# Tuning a nanobody against a phage coil-containing protein

The target is a coil-containing protein from an unclassified Caudoviricetes phage, possibly a single domain of it.

Target sequence: MPSLYELTATKRYLKNAWIVASRINSAEGRKLADDLYKLRQDLDREIEKVQAKVNKRAEKFNPDRHPKTGHYPKFGDGGS

Starting nanobody: EVQLVESGGGLVQAGGSLRLSCVASGITVENSGLAWYRQPPGNERDWVATILEDLIDYADSVKGRFTVSRDNAKNTLYLQMNSLEPEDTATYYCWDFGSSIWGQGTLVTVSS

Predicted complex (target, then binder):
Amino acid sequence: MPSLYELTATKRYLKNAWIVASRINSAEGRKLADDLYKLRQDLDREIEKVQAKVNKRAEKFNPDRHPKTGHYPKFGDGGS
Amino acid sequence: EVQLVESGGGLVQAGGSLRLSCVASGITVENSGLAWYRQPPGNERDWVATILEDLIDYADSVKGRFTVSRDNAKNTLYLQMNSLEPEDTATYYCWDFGSSIWGQGTLVTVSS
């Protein structure tokens, strides 16, 4: 399973590639930009799966599960 | 269903300004990759600007004169056009990358 950091970094690179491709003023350029954009959206679903596992693990191992506090430790890095 | 509706076009003198609007439904403008294109009379559609999140890019011919912005509460994309030139005369379209949908266009005519 790729790490949340690696997936998030990949999403950032796809955004940069998409914006540069969007400058290509042709039907082929629009197609490329559309494909990159859709690939970036597909990556969002994988990030959601990994984030859900991180959140579920944090809830399971929260030592501070006390009625007075609801703070949970966070795993992973959600950059970009 | 995704819909994009452009408005704000009209006749303006060279050196003047206009603001175009693209009102969206079926998508959230805040989170969508969107673009402005224009089609001069008798010509192909030309890319004008692209926006996603914090990234905005402009065609060299409009850089410094045109500004893209959003109003997320109104789900609207804007194109502020300043220092207009006759060569900016075109039908302006907004485009949504997520759905591959065009608006109907709004005509801008710049007289010399």
């Amino acid at each position: 399973m790729p790490s949340l950091y690696e997936l998030t970094a990949t999403k950032r690179y796809l955004k940069n590639a998409w914006i540069v491709a969007s400058r290509i003023n042709s039907a082929e350029g629009r197609k490329l930009a559309d494909d990159l954009y859709k690939l970036r959206q597909d990556l969002d679903r994988e990030i959601e799966k990994v984030q859900a596992k991180v959140n579920k693990r944090a809830e399971k191992f929260n030592p501070d599960r006390h009625p007075k506090t609801g703070h949970y430790p966070k795993f992973g890095d959600g950059g970009s | 269903e995704v819909q994009l509706v452009e408005s704000g076009g009209g006749l303006v003198q060279a050196g003047g300004s206009l603001r175009l609007s693209c009102v969206a439904s079926g998508i959230t403008v805040e989170n969508s990759g969107l673009a402005w294109y224009r089609q001069p009379p008798g010509n192909e559609r030309d890319w004008v600007a692209t926006i996603l999140e914090d990234l905005i890019d402009y065609a060299d011919s409009v850089k410094g004169r045109f500004t893209v912005s959003r109003d997320n509460a109104k789900n609207t994309l804007y194109l502020q056009m300043n220092s207009l030139e006759p060569e900016d005369t075109a039908t302006y379209y907004c485009w949504d990358f997520g759905s591959s949908i065009w608006g109907q266009g709004t005509l801008v005519t710049v007289s010399s």

Every structure and binding outcome here comes from computational prediction, not from experiment. Numbering runs sequentially along each chain, with no antibody scheme.

The nanobody sits against a mostly helical surface. In CDR2, Thr50, Leu52 and Leu55 cover a patch formed by the target's Lys15, Trp18, Ile19 and Tyr37. Nearby, the binder's Glu53, Asp54 and Asp57 form salt bridges with the target's Lys15, Arg40 and Arg23. Phe97 in CDR3 lies against the target's Trp18, Ala33, Asp34 and Tyr37, while framework residues meet its Arg23, Asn25 and Arg30.

Each mutant is built on the working design, the best so far, and replaces it only if predicted to be better. All changes are to the binder.

## 1. T50L and D57K

The complex with T50L and D57K is likely looser than with the working design, and no reliable pose emerges. Leucine lacks the hydroxyl that Thr50 uses to hydrogen bond with the target's Ser22. Lysine puts a positive charge where Asp57 pairs with the target's Arg23. Repulsion is plausible, though either change could be responsible.

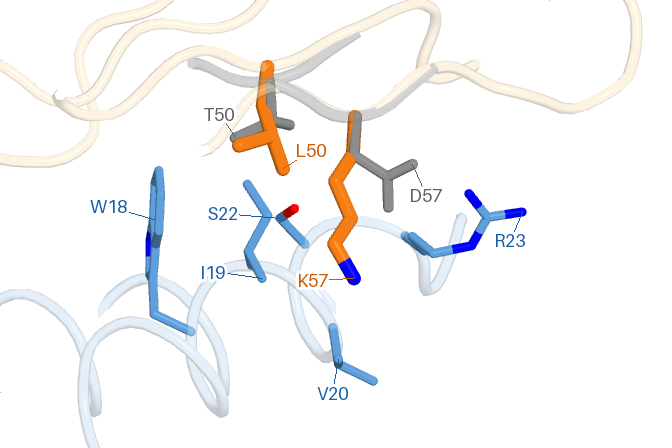
T50L and D57K laid onto the earlier pose near the target's Trp18, Ser22 and Arg23, with old side chains gray, new ones orange and target residues blue. The close-ups each come from a single predicted structure, whose polar contacts are dashed; the text counts only contacts that most of the models share.

## 2. Y58L and F97H

It would seem that Y58L with F97H leaves predicted affinity lower, with no dependable placement on the target. Tyr58 bonds to the target's Arg23 through its backbone, which leucine could also do. Histidine is smaller and more polar than Phe97, and may suit the target's Trp18 and Tyr37 less well.

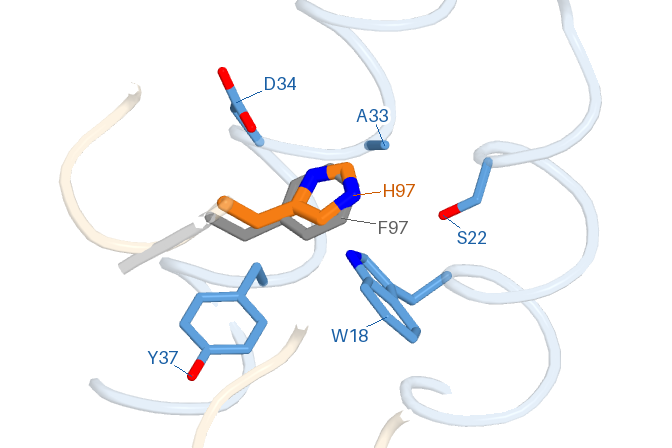
F97H beside the target's Trp18, Ala33, Asp34 and Tyr37.

## 3. E53G and S100I

The changes are E53G and S100I, and the computed verdict is destabilizing for binding. The pose becomes uncertain. Glycine removes the carboxylate that pairs with the target's Lys15 and Arg40, while isoleucine puts a greasy group where Ser100 grazes its charged Asp34 and Lys38. Both could be costly.

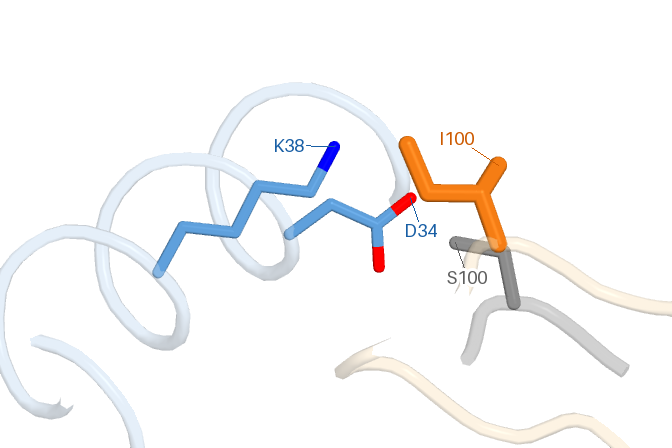
S100I near the target's Asp34 and Lys38.

## 4. G98K

G98K is predicted to reduce affinity, and leaves no convincing pose. Gly98 only brushes the target's Tyr37 and Lys38. A long, positive side chain may crowd that spot or repel Lys38, or the loop may need glycine's flexibility.

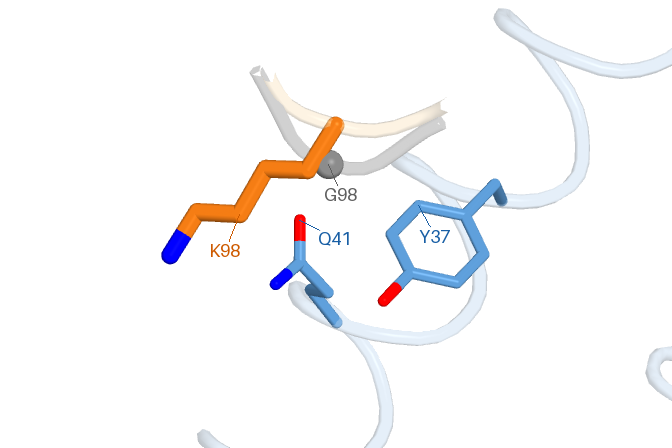
G98K near the target's Tyr37 and Gln41.

## 5. L52I and F97E

With L52I and F97E, modelled binding would probably be compromised, and the complex is poorly defined. Isoleucine branches closer to the backbone than Leu52, which rests on the target's Lys15, Trp18 and Tyr37. Glutamate swaps Phe97's ring for a negative charge beside the target's Asp34. That looks the harsher change, but the pair cannot be separated.

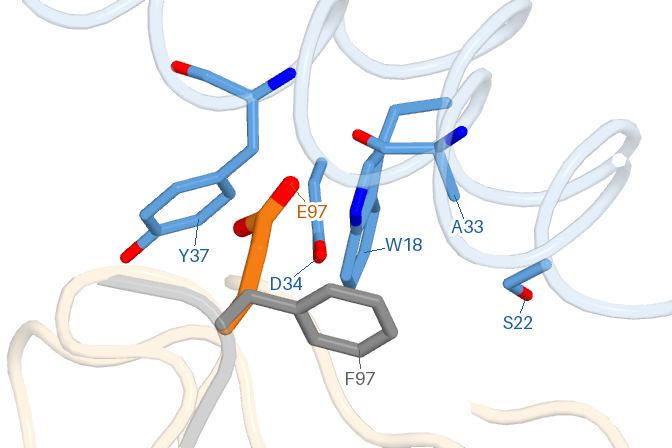
F97E laid onto the earlier pose, by the target's Trp18, Asp34 and Tyr37.

## 6. I51M and L55V

As for I51M with L55V, this mutant is expected to bind more loosely, and it finds no clear pose. Ile51 hardly meets the target's Trp18, while Leu55 lies on its Lys15 and Ile19. Valine has a shorter reach and methionine could disturb the loop, but the contacts do not settle the cause.

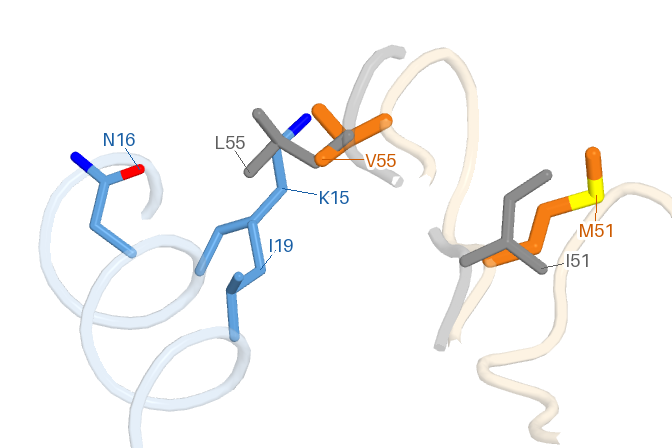
L55V and I51M, with the target's Lys15, Asn16 and Ile19.

## 7. L55I and Y58L

The complex bearing L55I and Y58L is likely looser, again without a trustworthy pose. Isoleucine keeps Leu55's size but presents a different shape to the target's Lys15 and Ile19. Y58L has now appeared in two weaker mutants, though never alone, so the ring may matter beyond its backbone bond to the target's Arg23.

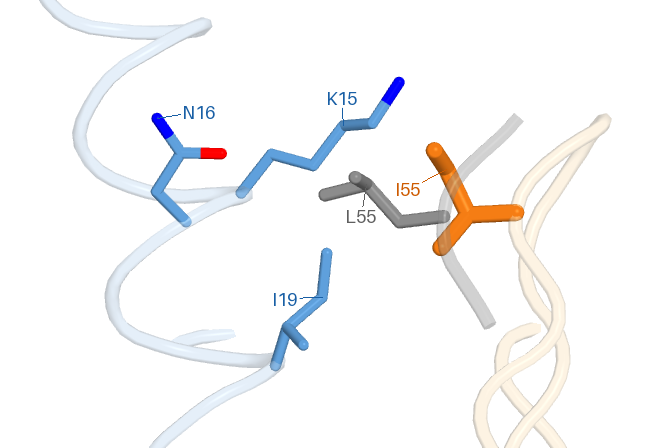
L55I beside the target's Lys15, Asn16 and Ile19.

## 8. T50D and F97L

T50D with F97L seems to lower predicted affinity, and the binder's position is unresolved. Aspartate brings a charge to where Thr50 touches the target's nonpolar Trp18 and Ile19. Leucine keeps position 97 hydrophobic but gives up the flat ring, perhaps fitting less well against the target's aromatics.

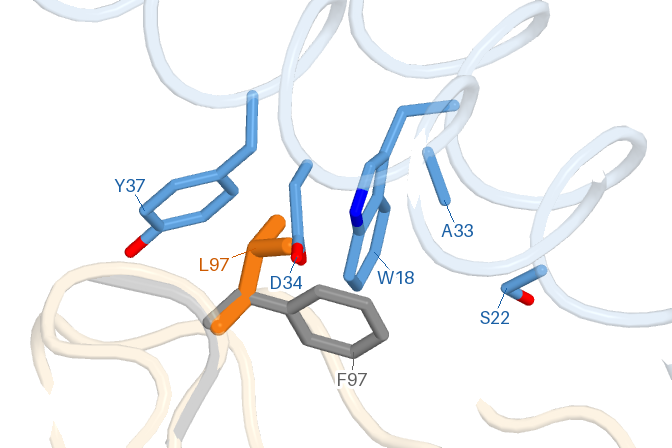
F97L laid onto the earlier pose, by the target's Trp18, Ala33 and Tyr37.

## 9. L55G and D57E

For L55G and D57E, the computed verdict is destabilizing, with no credible pose. Glycine removes the side chain covering the target's Lys15 and Ile19. Glutamate keeps Asp57's charge but is longer, which may spoil the fit beside the target's Arg23.

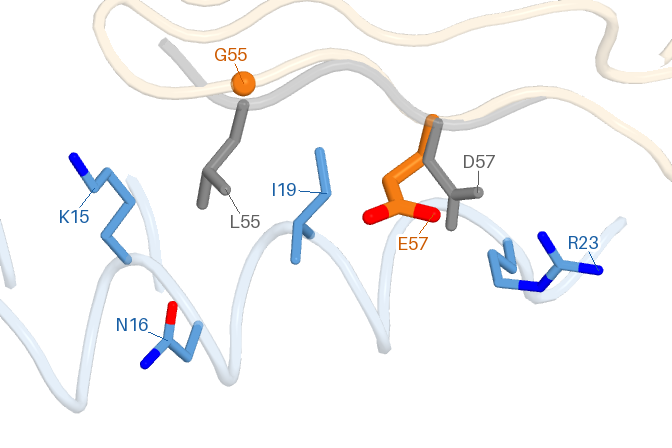
D57E and L55G laid onto the earlier pose, near the target's Lys15, Ile19 and Arg23.

## 10. F97L and S100N

F97L with S100N is modelled as affinity-reducing, and the pose is unreliable. Position 97 again loses its ring against the target's Trp18 and Tyr37, while asparagine adds bulk near its Asp34 and Lys38. Suspicion of F97L grows, although it has always had a partner.

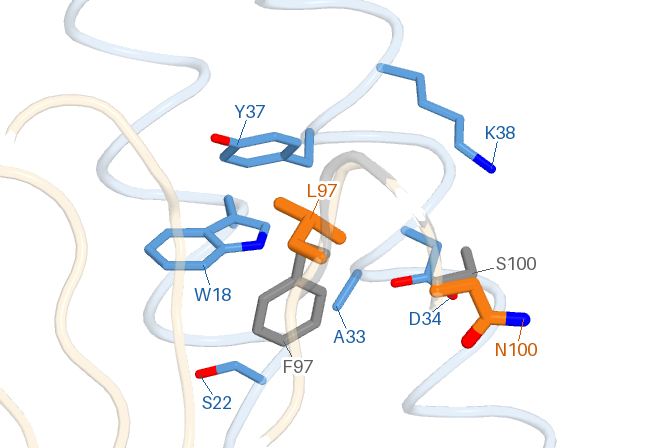
F97L and S100N laid onto the earlier pose, near the target's Trp18, Asp34, Tyr37 and Lys38.

## 11. D57F

If D57F were made, binding is predicted to suffer, and no firm pose is found. Asp57 lies against the target's Ile19 and pairs with its Arg23. A ring might in principle pack on both, but this site appears to prefer something small and polar.

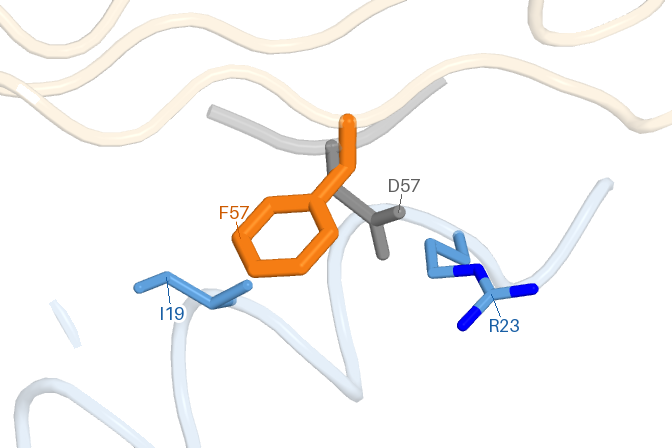
D57F beside the target's Ile19 and Arg23.

## 12. D96S

The D96S mutant is expected to bind more tightly. Asp96 has no consistent contact with the target, and serine only grazes the target's Asp34, but the binder's Gly98 gains a backbone hydrogen bond to that residue. Removing a negative charge probably lets CDR3 settle closer to the acidic side chain. D96S enters the working design.

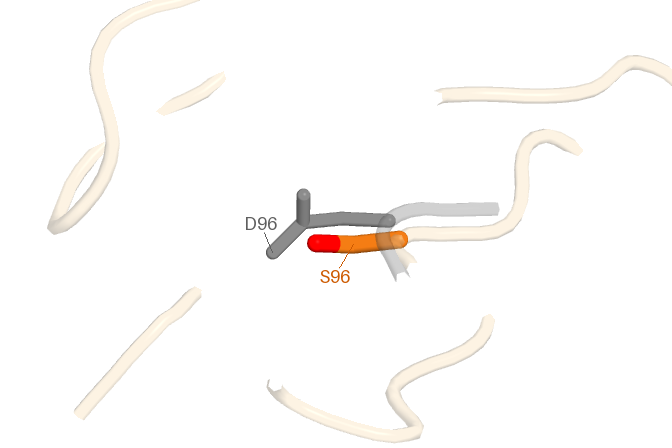
D96S, with no target residue close enough to be drawn.

## 13. T50L and L52D

The complex with T50L and L52D is likely looser than with the new working design. Leu50 still touches the target's Trp18 but loses the hydrogen bond to its Ser22. Asp52 also stays on Trp18 and gains salt bridges to the target's Lys15 and Arg40, yet gives up leucine's packing on its Lys15 and Tyr37.

Elsewhere, the binder's Trp95 comes off the target's Arg30, and Phe97 off its Asp34. The new charge pairs apparently do not make up for the lost fit.

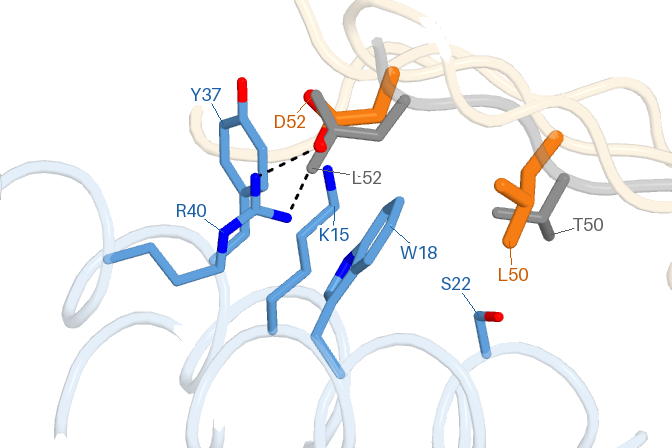
L52D and T50L among the target's Lys15, Trp18, Ser22, Tyr37 and Arg40.

## 14. G98F and S100P

G98F with S100P appears to leave predicted affinity far lower, with no believable pose. In the working design, both Gly98's backbone and Ser100 hydrogen bond to the target's Asp34. Phenylalanine adds bulk, while proline stiffens the loop and offers neither a hydroxyl nor a backbone NH. Either could break that arrangement.

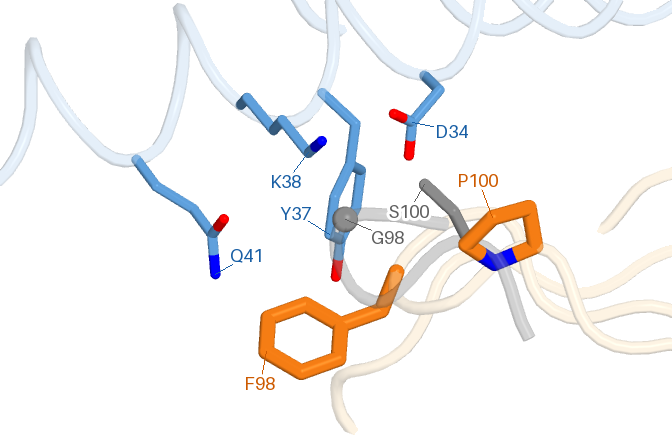
G98F and S100P near the target's Asp34, Tyr37, Lys38 and Gln41.

## 15. L55D and D57N

For L55D and D57N, the computed verdict is stabilizing for binding. Asp55 keeps leucine's packing on the target's Lys15 and Ile19 and adds a salt bridge to Lys15. Asn57 gives up the salt bridge to the target's Arg23, only brushing that residue and Ile19.

The charge may be more useful at 55, though neither change is tested alone. The trouble with D57F was perhaps more about bulk than lost charge. Both changes join the working design.

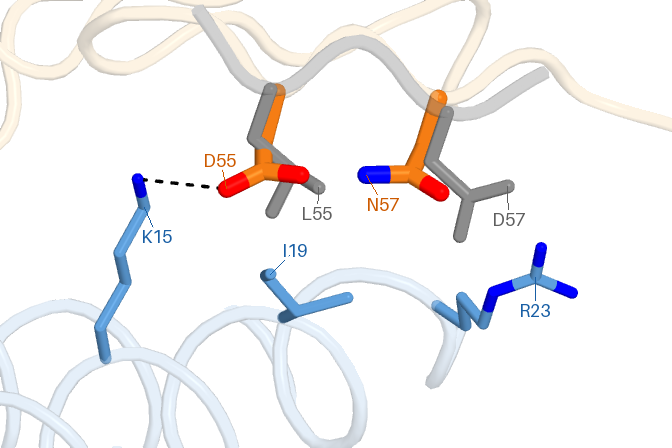
L55D and D57N beside the target's Lys15, Ile19 and Arg23.

## 16. G33A and F97Y

G33A with F97Y is predicted to enhance affinity. Alanine's methyl group packs against the target's Trp18 and Tyr37, and the backbone hydrogen bond to that tyrosine now comes from the binder's Asn31 instead of Gly33. Tyr97 keeps the ring and phenylalanine's contacts.

The binder's Glu53 gains packing on the target's Lys15 and Asp54 regains a salt bridge to it, while Asp46 loses its hydrogen bond to the target's Asn25. Snugger packing around the aromatics is a reasonable explanation, but the credit belongs to the pair. Both changes are kept.

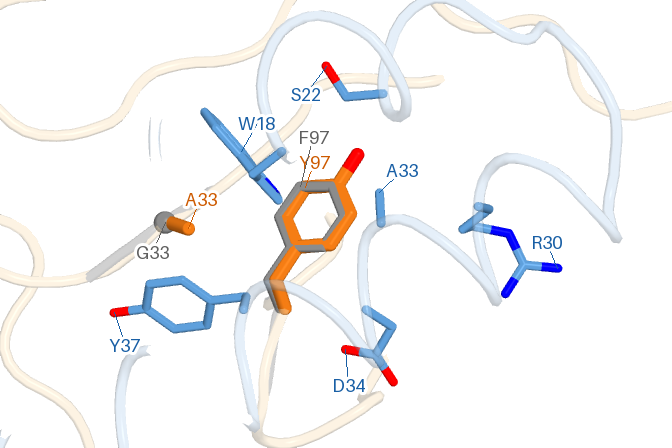
F97Y and G33A near the target's Trp18, Ala33, Asp34 and Tyr37.

## What this target wants

The best design carries G33A, L55D, D57N, D96S and F97Y. It is predicted to bind far better than the start, with a confidently modelled interface.

Final nanobody: EVQLVESGGGLVQAGGSLRLSCVASGITVENSALAWYRQPPGNERDWVATILEDDINYADSVKGRFTVSRDNAKNTLYLQMNSLEPEDTATYYCWSYGSSIWGQGTLVTVSS

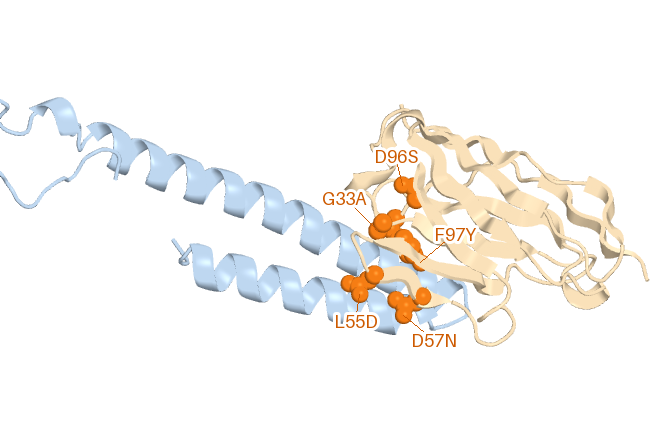
The final complex, with the target pale blue, the binder pale orange and side chains that differ from the start as orange spheres.

The predictions favor close packing around the target's Trp18 and Tyr37. The binder supplies it with alanine at 33, threonine at 50, leucine at 52 and tyrosine or phenylalanine at 97. Every mutant with histidine, glutamate or leucine at 97 fares worse, though each carries a second change.

Around that core, they favor acidic side chains at binder positions 53 to 55, facing the target's Lys15 and, from 53, its Arg40. Position 57 suits a small polar residue, and in the final model Asn57 hydrogen bonds to the target's Arg23. The binder's Trp47 also rests on that arginine, while its Tyr37, Trp95 and Trp102 pack against the target's Arg30.

Near the target's Asp34, the models prefer a compact, uncharged CDR3: serine at 96, with Gly98 and Ser100 available for hydrogen bonds. They argue against bulk at 57 or 98, an acid at 96, and trading core packing for extra salt bridges.